Mutating a nanobody against a Streptomyces TetR/AcrR family regulator

A tryptophan on a loop stands out in the mostly helical site on this target, the C-terminal domain-containing protein of a Streptomyces TetR/AcrR family transcriptional regulator. Every structure here, and every gain or loss in binding, is computed rather than measured.

Target sequence: MRYCGRLLQLLLWSSSLRTLRMGIAEAERVPEIASGYHEAVFEAPTARISAYVSQTWGMTPEEARDTAQAIVGRTVHPELVQALLGTRKPIAEHPDKTALATDVDLNRIAASVRQLLPGKPTHS

Starting nanobody: QVQLVESGGGLVQAGGSLRLSCAASGFTISYFDMYWYRQAPGKEREWVAAIFLGGIKIEYADSVKGRFTISRDNAKNTVYLQMNSLKPEDTAVYYCYVFYDDDYWGQGTQVTVSA

The predicted pose of the binder on its target:
């Protein structure tokens, strides 16, 4: 859950948003760069969460991947889209971990993630 | 496993030059923004330079514009910081930084500029 909050915090950084906007703008001309950015920024966190969820709740690989994708989606929505469109103010400077609870709504993220997970861990 | 390893720091006289290297492993740097930060004794870590996705844009802190140049070599998976016209106030530990699936920092390399 703190990892998901940190992911959103870093994506709301003005530098991250600028890069993502530029990757989107260049996607037709240089699709490999845009695809690589998507793999690195979105698919890699999904894989990391999938491994954690599979180990903690004993899900099949398919269940863990689907759950992780949903977790990433609910973590970043709607704040990321709002920031990309300029309807939410970005974090101007490199965000500090100590400002995590100020920068992102951890309660919203926790509530969303909790709805996607089974009640009790099956592994410790 | 993502790792960043800086090198190239040292002692240099004011007006001199140094080139720092940041060797990356566990990811391909061409897909990412890569950053240099520095931290002087007793001060907060501060941003120095950035090279954005694919080299599309390069930005510098005002204090180093015209003196420092950030670059990369995708074949070596390495980012560089060329520091010219060094001043005593550039004395700091220099860090390479990337956000991949989390924030990652190198161990830092010491740059000391004597008067």

Numbering runs sequentially along each chain, not by an antibody scheme. Each design mutates the running best, initially the starting nanobody, and is compared with it.

1. Problem. Binder Glu59 forms a salt bridge with target Arg18, while binder Tyr104 grazes target Arg48. Good or bad for predicted binding: p.Glu59Arg/p.Tyr104Phe?

Solution. Bad. No reliable pose emerges. Placing arginine opposite arginine probably turns attraction into repulsion, though the two mutations cannot be separated.

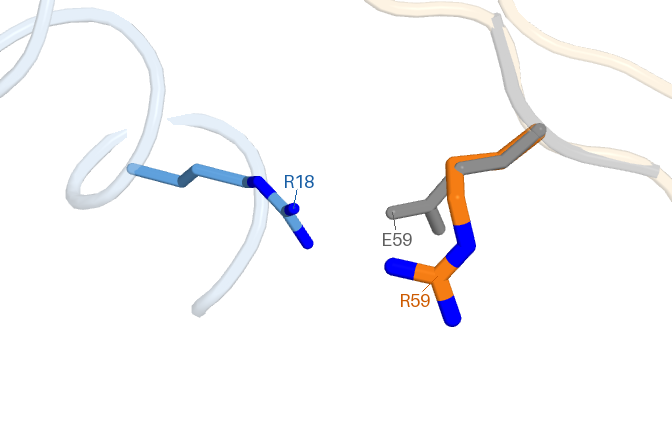
p.Glu59Arg overlaid on the earlier pose near target Arg18, with the old side chain gray, the new one orange and target residues blue. Here and below, any dashes link polar atoms that lie close in one sampled model; the text goes by what most predictions agree on, which may be fewer bonds.

2. Problem. Phe52 in CDR2 only brushes target Ser15 and Thr19. Is p.Phe52Arg expected to increase affinity?

Solution. No; a decrease is expected. The model cannot place this design confidently, so no contacts explain the result.

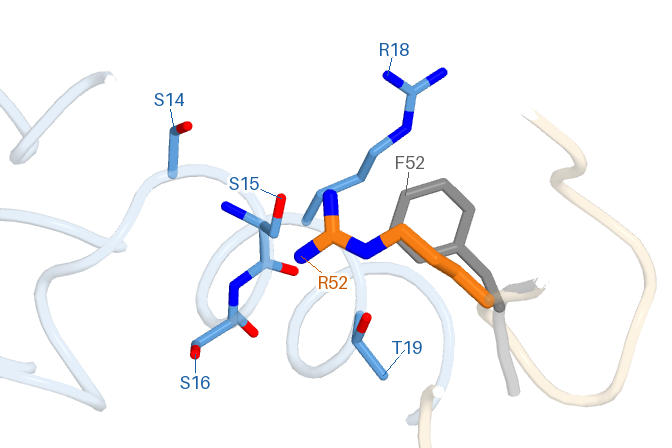
p.Phe52Arg overlaid on the earlier pose near target Ser15, Arg18 and Thr19.

3. Problem. Tyr97 in CDR3 rests against target Trp13 and His94, hydrogen-bonding to the latter. Does p.Tyr97Phe improve predicted binding over the running best?

Solution. No, it declines, and the pose is uncertain. Only the hydroxyl is removed, suggesting that its hydrogen bond matters.

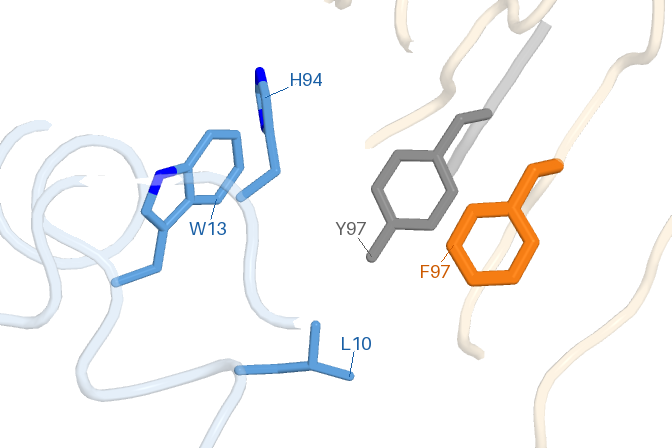
p.Tyr97Phe with target Leu10, Trp13 and His94.

4. Problem. Asp33 in CDR1 touches and hydrogen-bonds to target Thr19. What is the predicted effect of p.Asp33Asn?

Solution. Negative. No dependable pose is found. Asparagine is similar in size but neutral, and may accept the threonine's hydrogen bond less well.

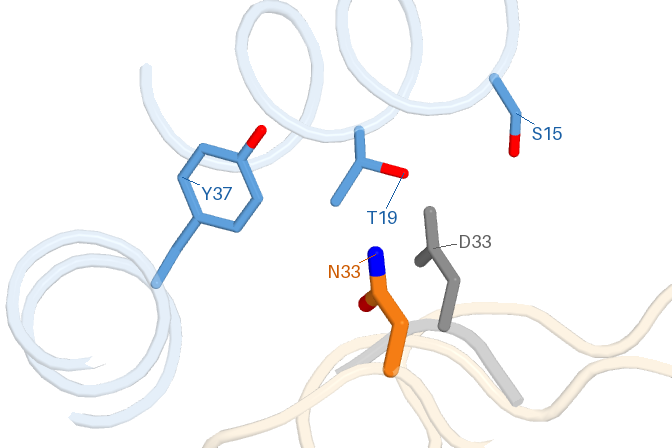
p.Asp33Asn with target Ser15, Thr19 and Tyr37.

5. Problem. Asp101 in CDR3 contacts target Ala44 and Pro45, pairs with Arg48 and bonds through its backbone to Tyr3. Should p.Asp101Gly go into affinity maturation?

Solution. Yes; predicted binding rises greatly, making this the running best. Glycine keeps the Tyr3 bond and adds a backbone-to-backbone bond with target Ala40, while binder Tyr100 gains a hydrogen bond to target Glu39. Losing the side chain probably lets the loop settle against the helix, outweighing lost salt bridges here and between binder Asp103 and target Lys97.

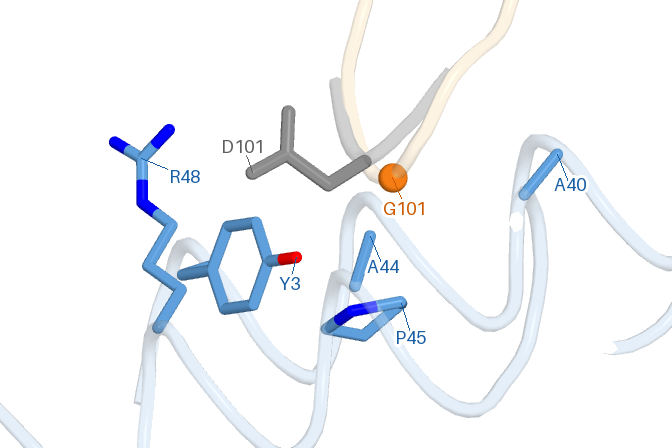
p.Asp101Gly with target Tyr3, Ala40, Ala44, Pro45 and Arg48.

6. Problem. Tyr35 in CDR1 lies against target Trp13 and hydrogen-bonds to Ser15. Good or bad for predicted binding: p.Tyr35Ala?

Solution. Very bad. Alanine makes no lasting contact, and binder Tyr97 loses target His94. The tyrosine ring probably both covers the tryptophan and steadies nearby contacts.

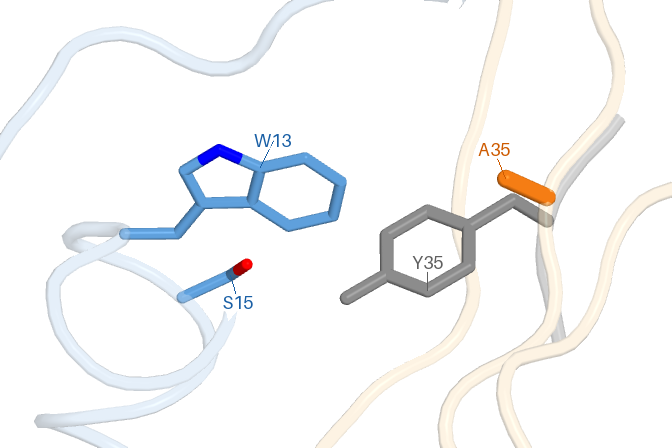
p.Tyr35Ala with target Trp13 and Ser15.

7. Problem. Asp103 in CDR3 forms a salt bridge with target Arg6, touches Leu10 and hydrogen-bonds to His94. Is p.Asp103Trp expected to increase affinity?

Solution. No; a large decrease is expected. Tryptophan merely skims target Trp13, and binder Tyr35 and Tyr97 lose their hydrogen bonds. A bulky neutral ring apparently cannot replace a small acid among these polar partners.

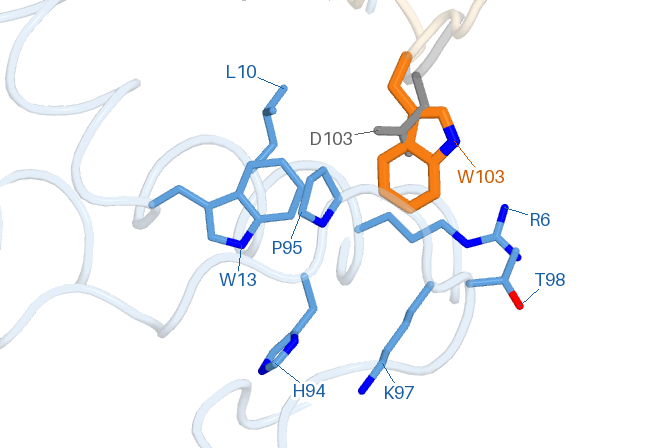
p.Asp103Trp with target Arg6, Leu10, Trp13 and His94.

8. Problem. Phe99 in CDR3 nestles among target Leu7, Leu10, Leu11 and Val41. Does p.Phe99Tyr improve predicted binding over the running best?

Solution. No, it declines. Tyrosine retains only Leu10 and Val41, and binder Tyr97 slips off target Trp13. The added hydroxyl is probably too polar or too long for this hydrophobic pocket.

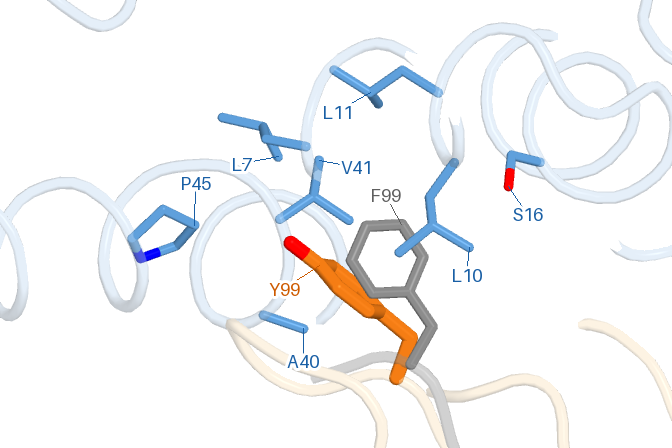
p.Phe99Tyr with target Leu7, Leu10, Leu11 and Val41.

9. Problem. With Gly101 in place, binder Phe52 lightly touches target Ser15, Arg18 and Thr19. What is the predicted effect of p.Phe52Arg now?

Solution. Positive, and this becomes the running best. Arginine hydrogen-bonds to target Thr19 and Ser15, including the serine's backbone, and leans on Met22. These contacts seem to outweigh the like charge of nearby Arg18. Only Gly101 distinguishes this from design 2, so the benefit depends on the background, perhaps on a better-seated CDR3.

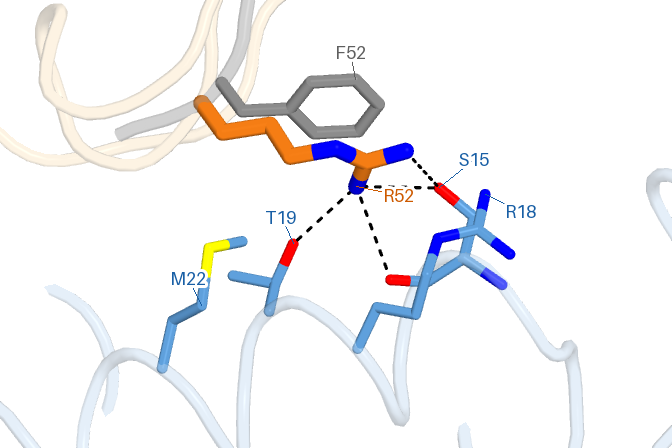
p.Phe52Arg with target Ser15, Arg18, Thr19 and Met22.

10. Problem. Binder Tyr35 contacts target Trp13 and Ser15, hydrogen-bonding to the serine. Should p.Tyr35Arg go into affinity maturation?

Solution. No; it is predicted to undermine binding severely. Arginine still touches Trp13 and gains a salt bridge with target Glu93, but abandons Ser15. Binder Asp33 loses target Thr19, and binder Arg52 loses a bond to Ser15. As with alanine, removing the tyrosine seems to unsettle its neighbors.

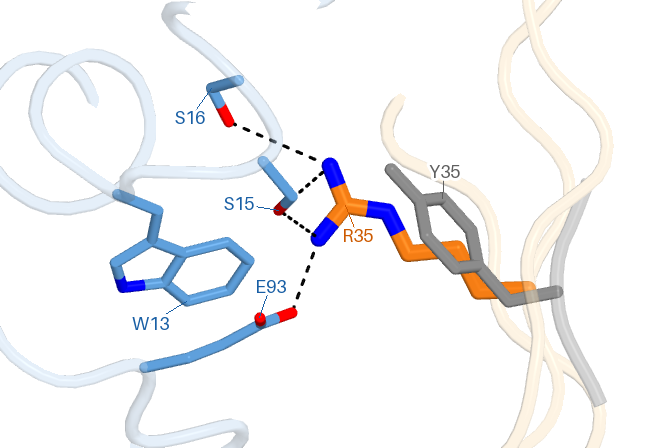
p.Tyr35Arg with target Trp13, Ser15 and Glu93.

11. Problem. Ile56 in CDR2 meets target Ile33, and binder Tyr97 holds target Trp13 and His94. Good or bad for predicted binding: p.Ile56His/p.Tyr97Leu?

Solution. Very bad, with no trustworthy pose. Leucine lacks tyrosine's ring and hydroxyl, and histidine brings polarity to a hydrophobic contact. Either could be responsible.

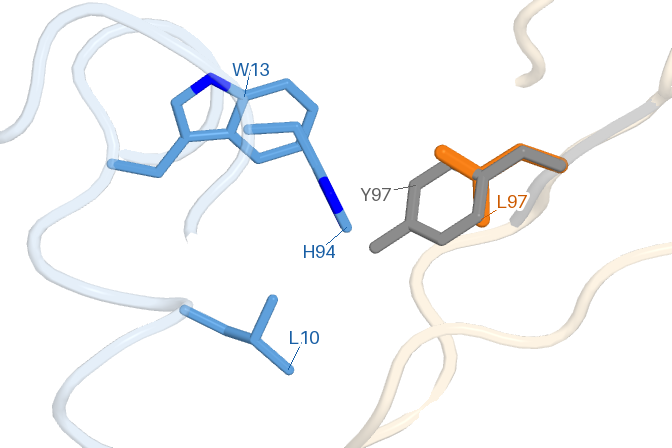
p.Tyr97Leu overlaid on the earlier pose near target Leu10, Trp13 and His94.

12. Problem. Phe32 in CDR1 covers target Gly36 and Ala40, and binder Phe99 contacts target Leu7, Leu10 and Leu11. Is p.Phe32Leu/p.Phe99Leu expected to increase affinity?

Solution. Yes, an increase is expected, and the pair is carried forward. Leu32 keeps Gly36, Leu99 touches Leu10 and Val41, and binder Asp33 gains target Tyr37. Smaller hydrophobic side chains may fit more comfortably, but the contacts do not clearly explain the gain, and neither mutation can be credited alone.

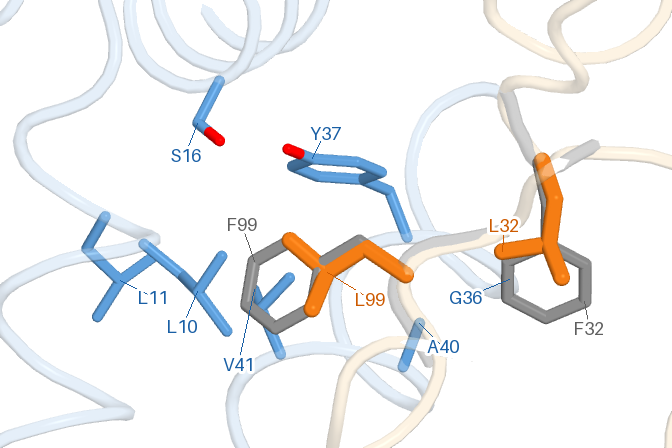
p.Phe32Leu/p.Phe99Leu with target Leu10, Gly36, Ala40 and Val41.

13. Problem. Binder Arg52 hydrogen-bonds to target Ser15 and Thr19, close to Arg18. Does p.Arg52Ile improve predicted binding over the running best?

Solution. No, it declines. Isoleucine only grazes Arg18, and its side chain cannot hydrogen-bond. In this background, arginine's bonds appear worth the charge repulsion.

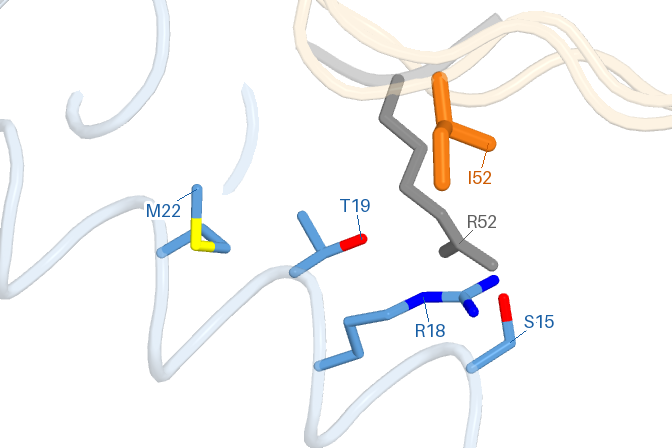
p.Arg52Ile with target Ser15, Arg18, Thr19 and Met22.

14. Problem. Binder Tyr97 still rests on target Trp13 and His94 and bonds to the histidine. What is the predicted effect of p.Tyr97Lys?

Solution. Negative, strongly so, and the pose is unresolved. Lysine can donate hydrogen bonds but has no ring. Together with the phenylalanine result, this suggests that the site wants both features.

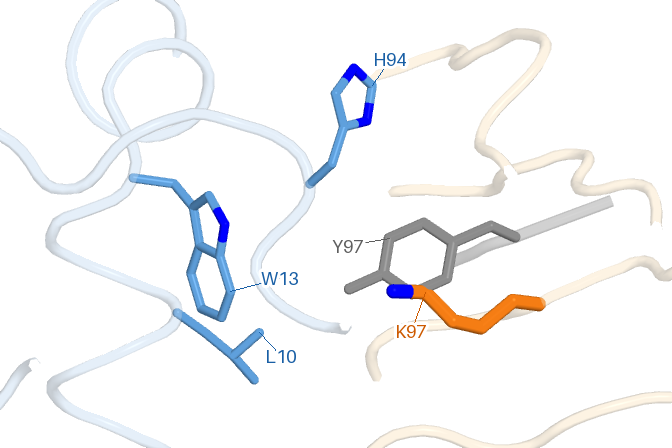
p.Tyr97Lys with target Leu10, Trp13 and His94.

15. Problem. Binder Asp33 bonds to target Thr19 and touches Tyr37; Asp102 in CDR3 touches target Tyr3 and pairs with Arg48. Should p.Asp33Thr/p.Asp102Thr go into affinity maturation?

Solution. No; predicted binding falls sharply. Both threonines make only glancing contacts, and binder Tyr35 and Tyr97 lose target Trp13 and His94, respectively. Losing the carboxylates is the likely cause, though each one's share is unknown.

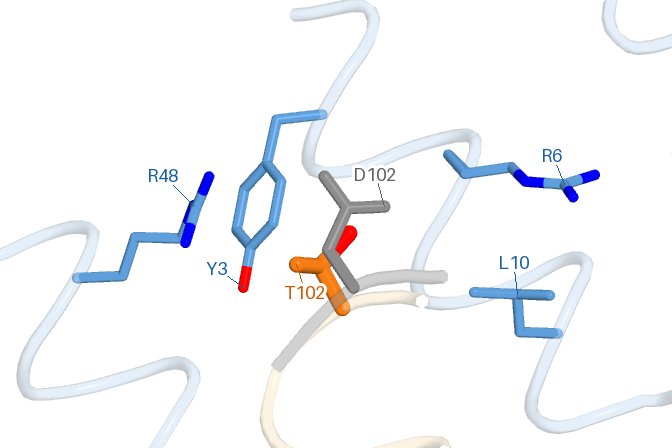
p.Asp102Thr with target Tyr3, Arg6, Leu10 and Arg48.

16. Problem. Tyr31 in CDR1 skims target Ile33, Gly36 and Tyr37, while Leu53 in CDR2 sits among target Thr19, Met22, Ile33 and Tyr37. Good or bad for predicted binding: p.Tyr31Trp/p.Leu53Ile?

Solution. Very bad. Tryptophan settles on target Glu32 and Ile33, but isoleucine keeps only Met22 and Ile33. Its earlier branching may fill the hollow poorly, although the larger ring at 31 could also be at fault.

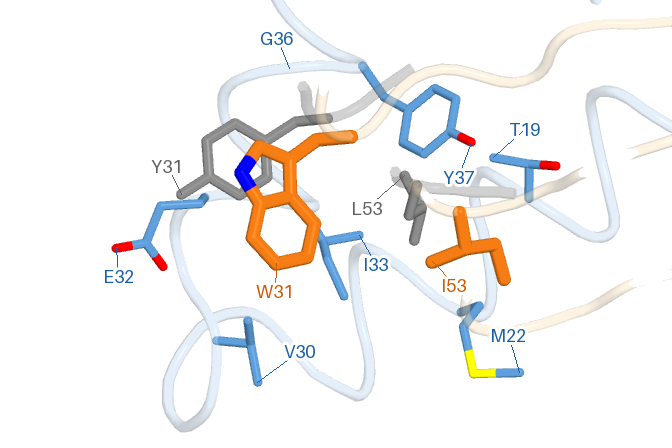
p.Tyr31Trp/p.Leu53Ile with target Thr19, Met22, Glu32, Ile33 and Tyr37.

The best overall is design 12, carrying p.Phe32Leu/p.Phe52Arg/p.Phe99Leu/p.Asp101Gly. It is predicted to bind far better than the starting nanobody, with a confidently modelled interface.

Final sequence: QVQLVESGGGLVQAGGSLRLSCAASGFTISYLDMYWYRQAPGKEREWVAAIRLGGIKIEYADSVKGRFTISRDNAKNTVYLQMNSLKPEDTAVYYCYVLYGDDYWGQGTQVTVSA

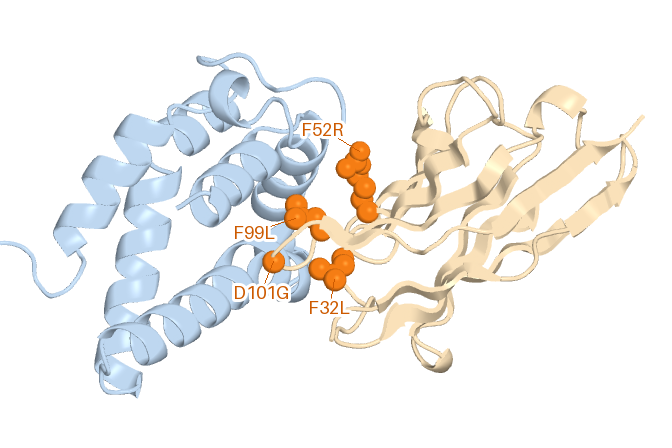
The final complex, with the target pale blue, the binder pale orange and the mutated side chains as orange spheres.

The predictions favor binder tyrosines at 35 and 97, whose rings meet target Trp13 and whose hydroxyls can reach target Ser15 and His94. They favor glycine at 101 for close backbone contact and, with it present, arginine at 52 for target Ser15 and Thr19.

Binder acids suit the polar partners: Asp33 for target Thr19 and Asp103 for target Arg6, with less direct evidence for Glu59 opposite target Arg18 and Asp102 opposite target Arg48. Leucines suit the nonpolar patches, at 53 and, as a pair, at 32 and 99. The predictions discourage replacing either key tyrosine, neutralizing the acids, or putting a hydroxyl into the pocket at 99, and a new salt bridge elsewhere need not repay the contacts it displaces.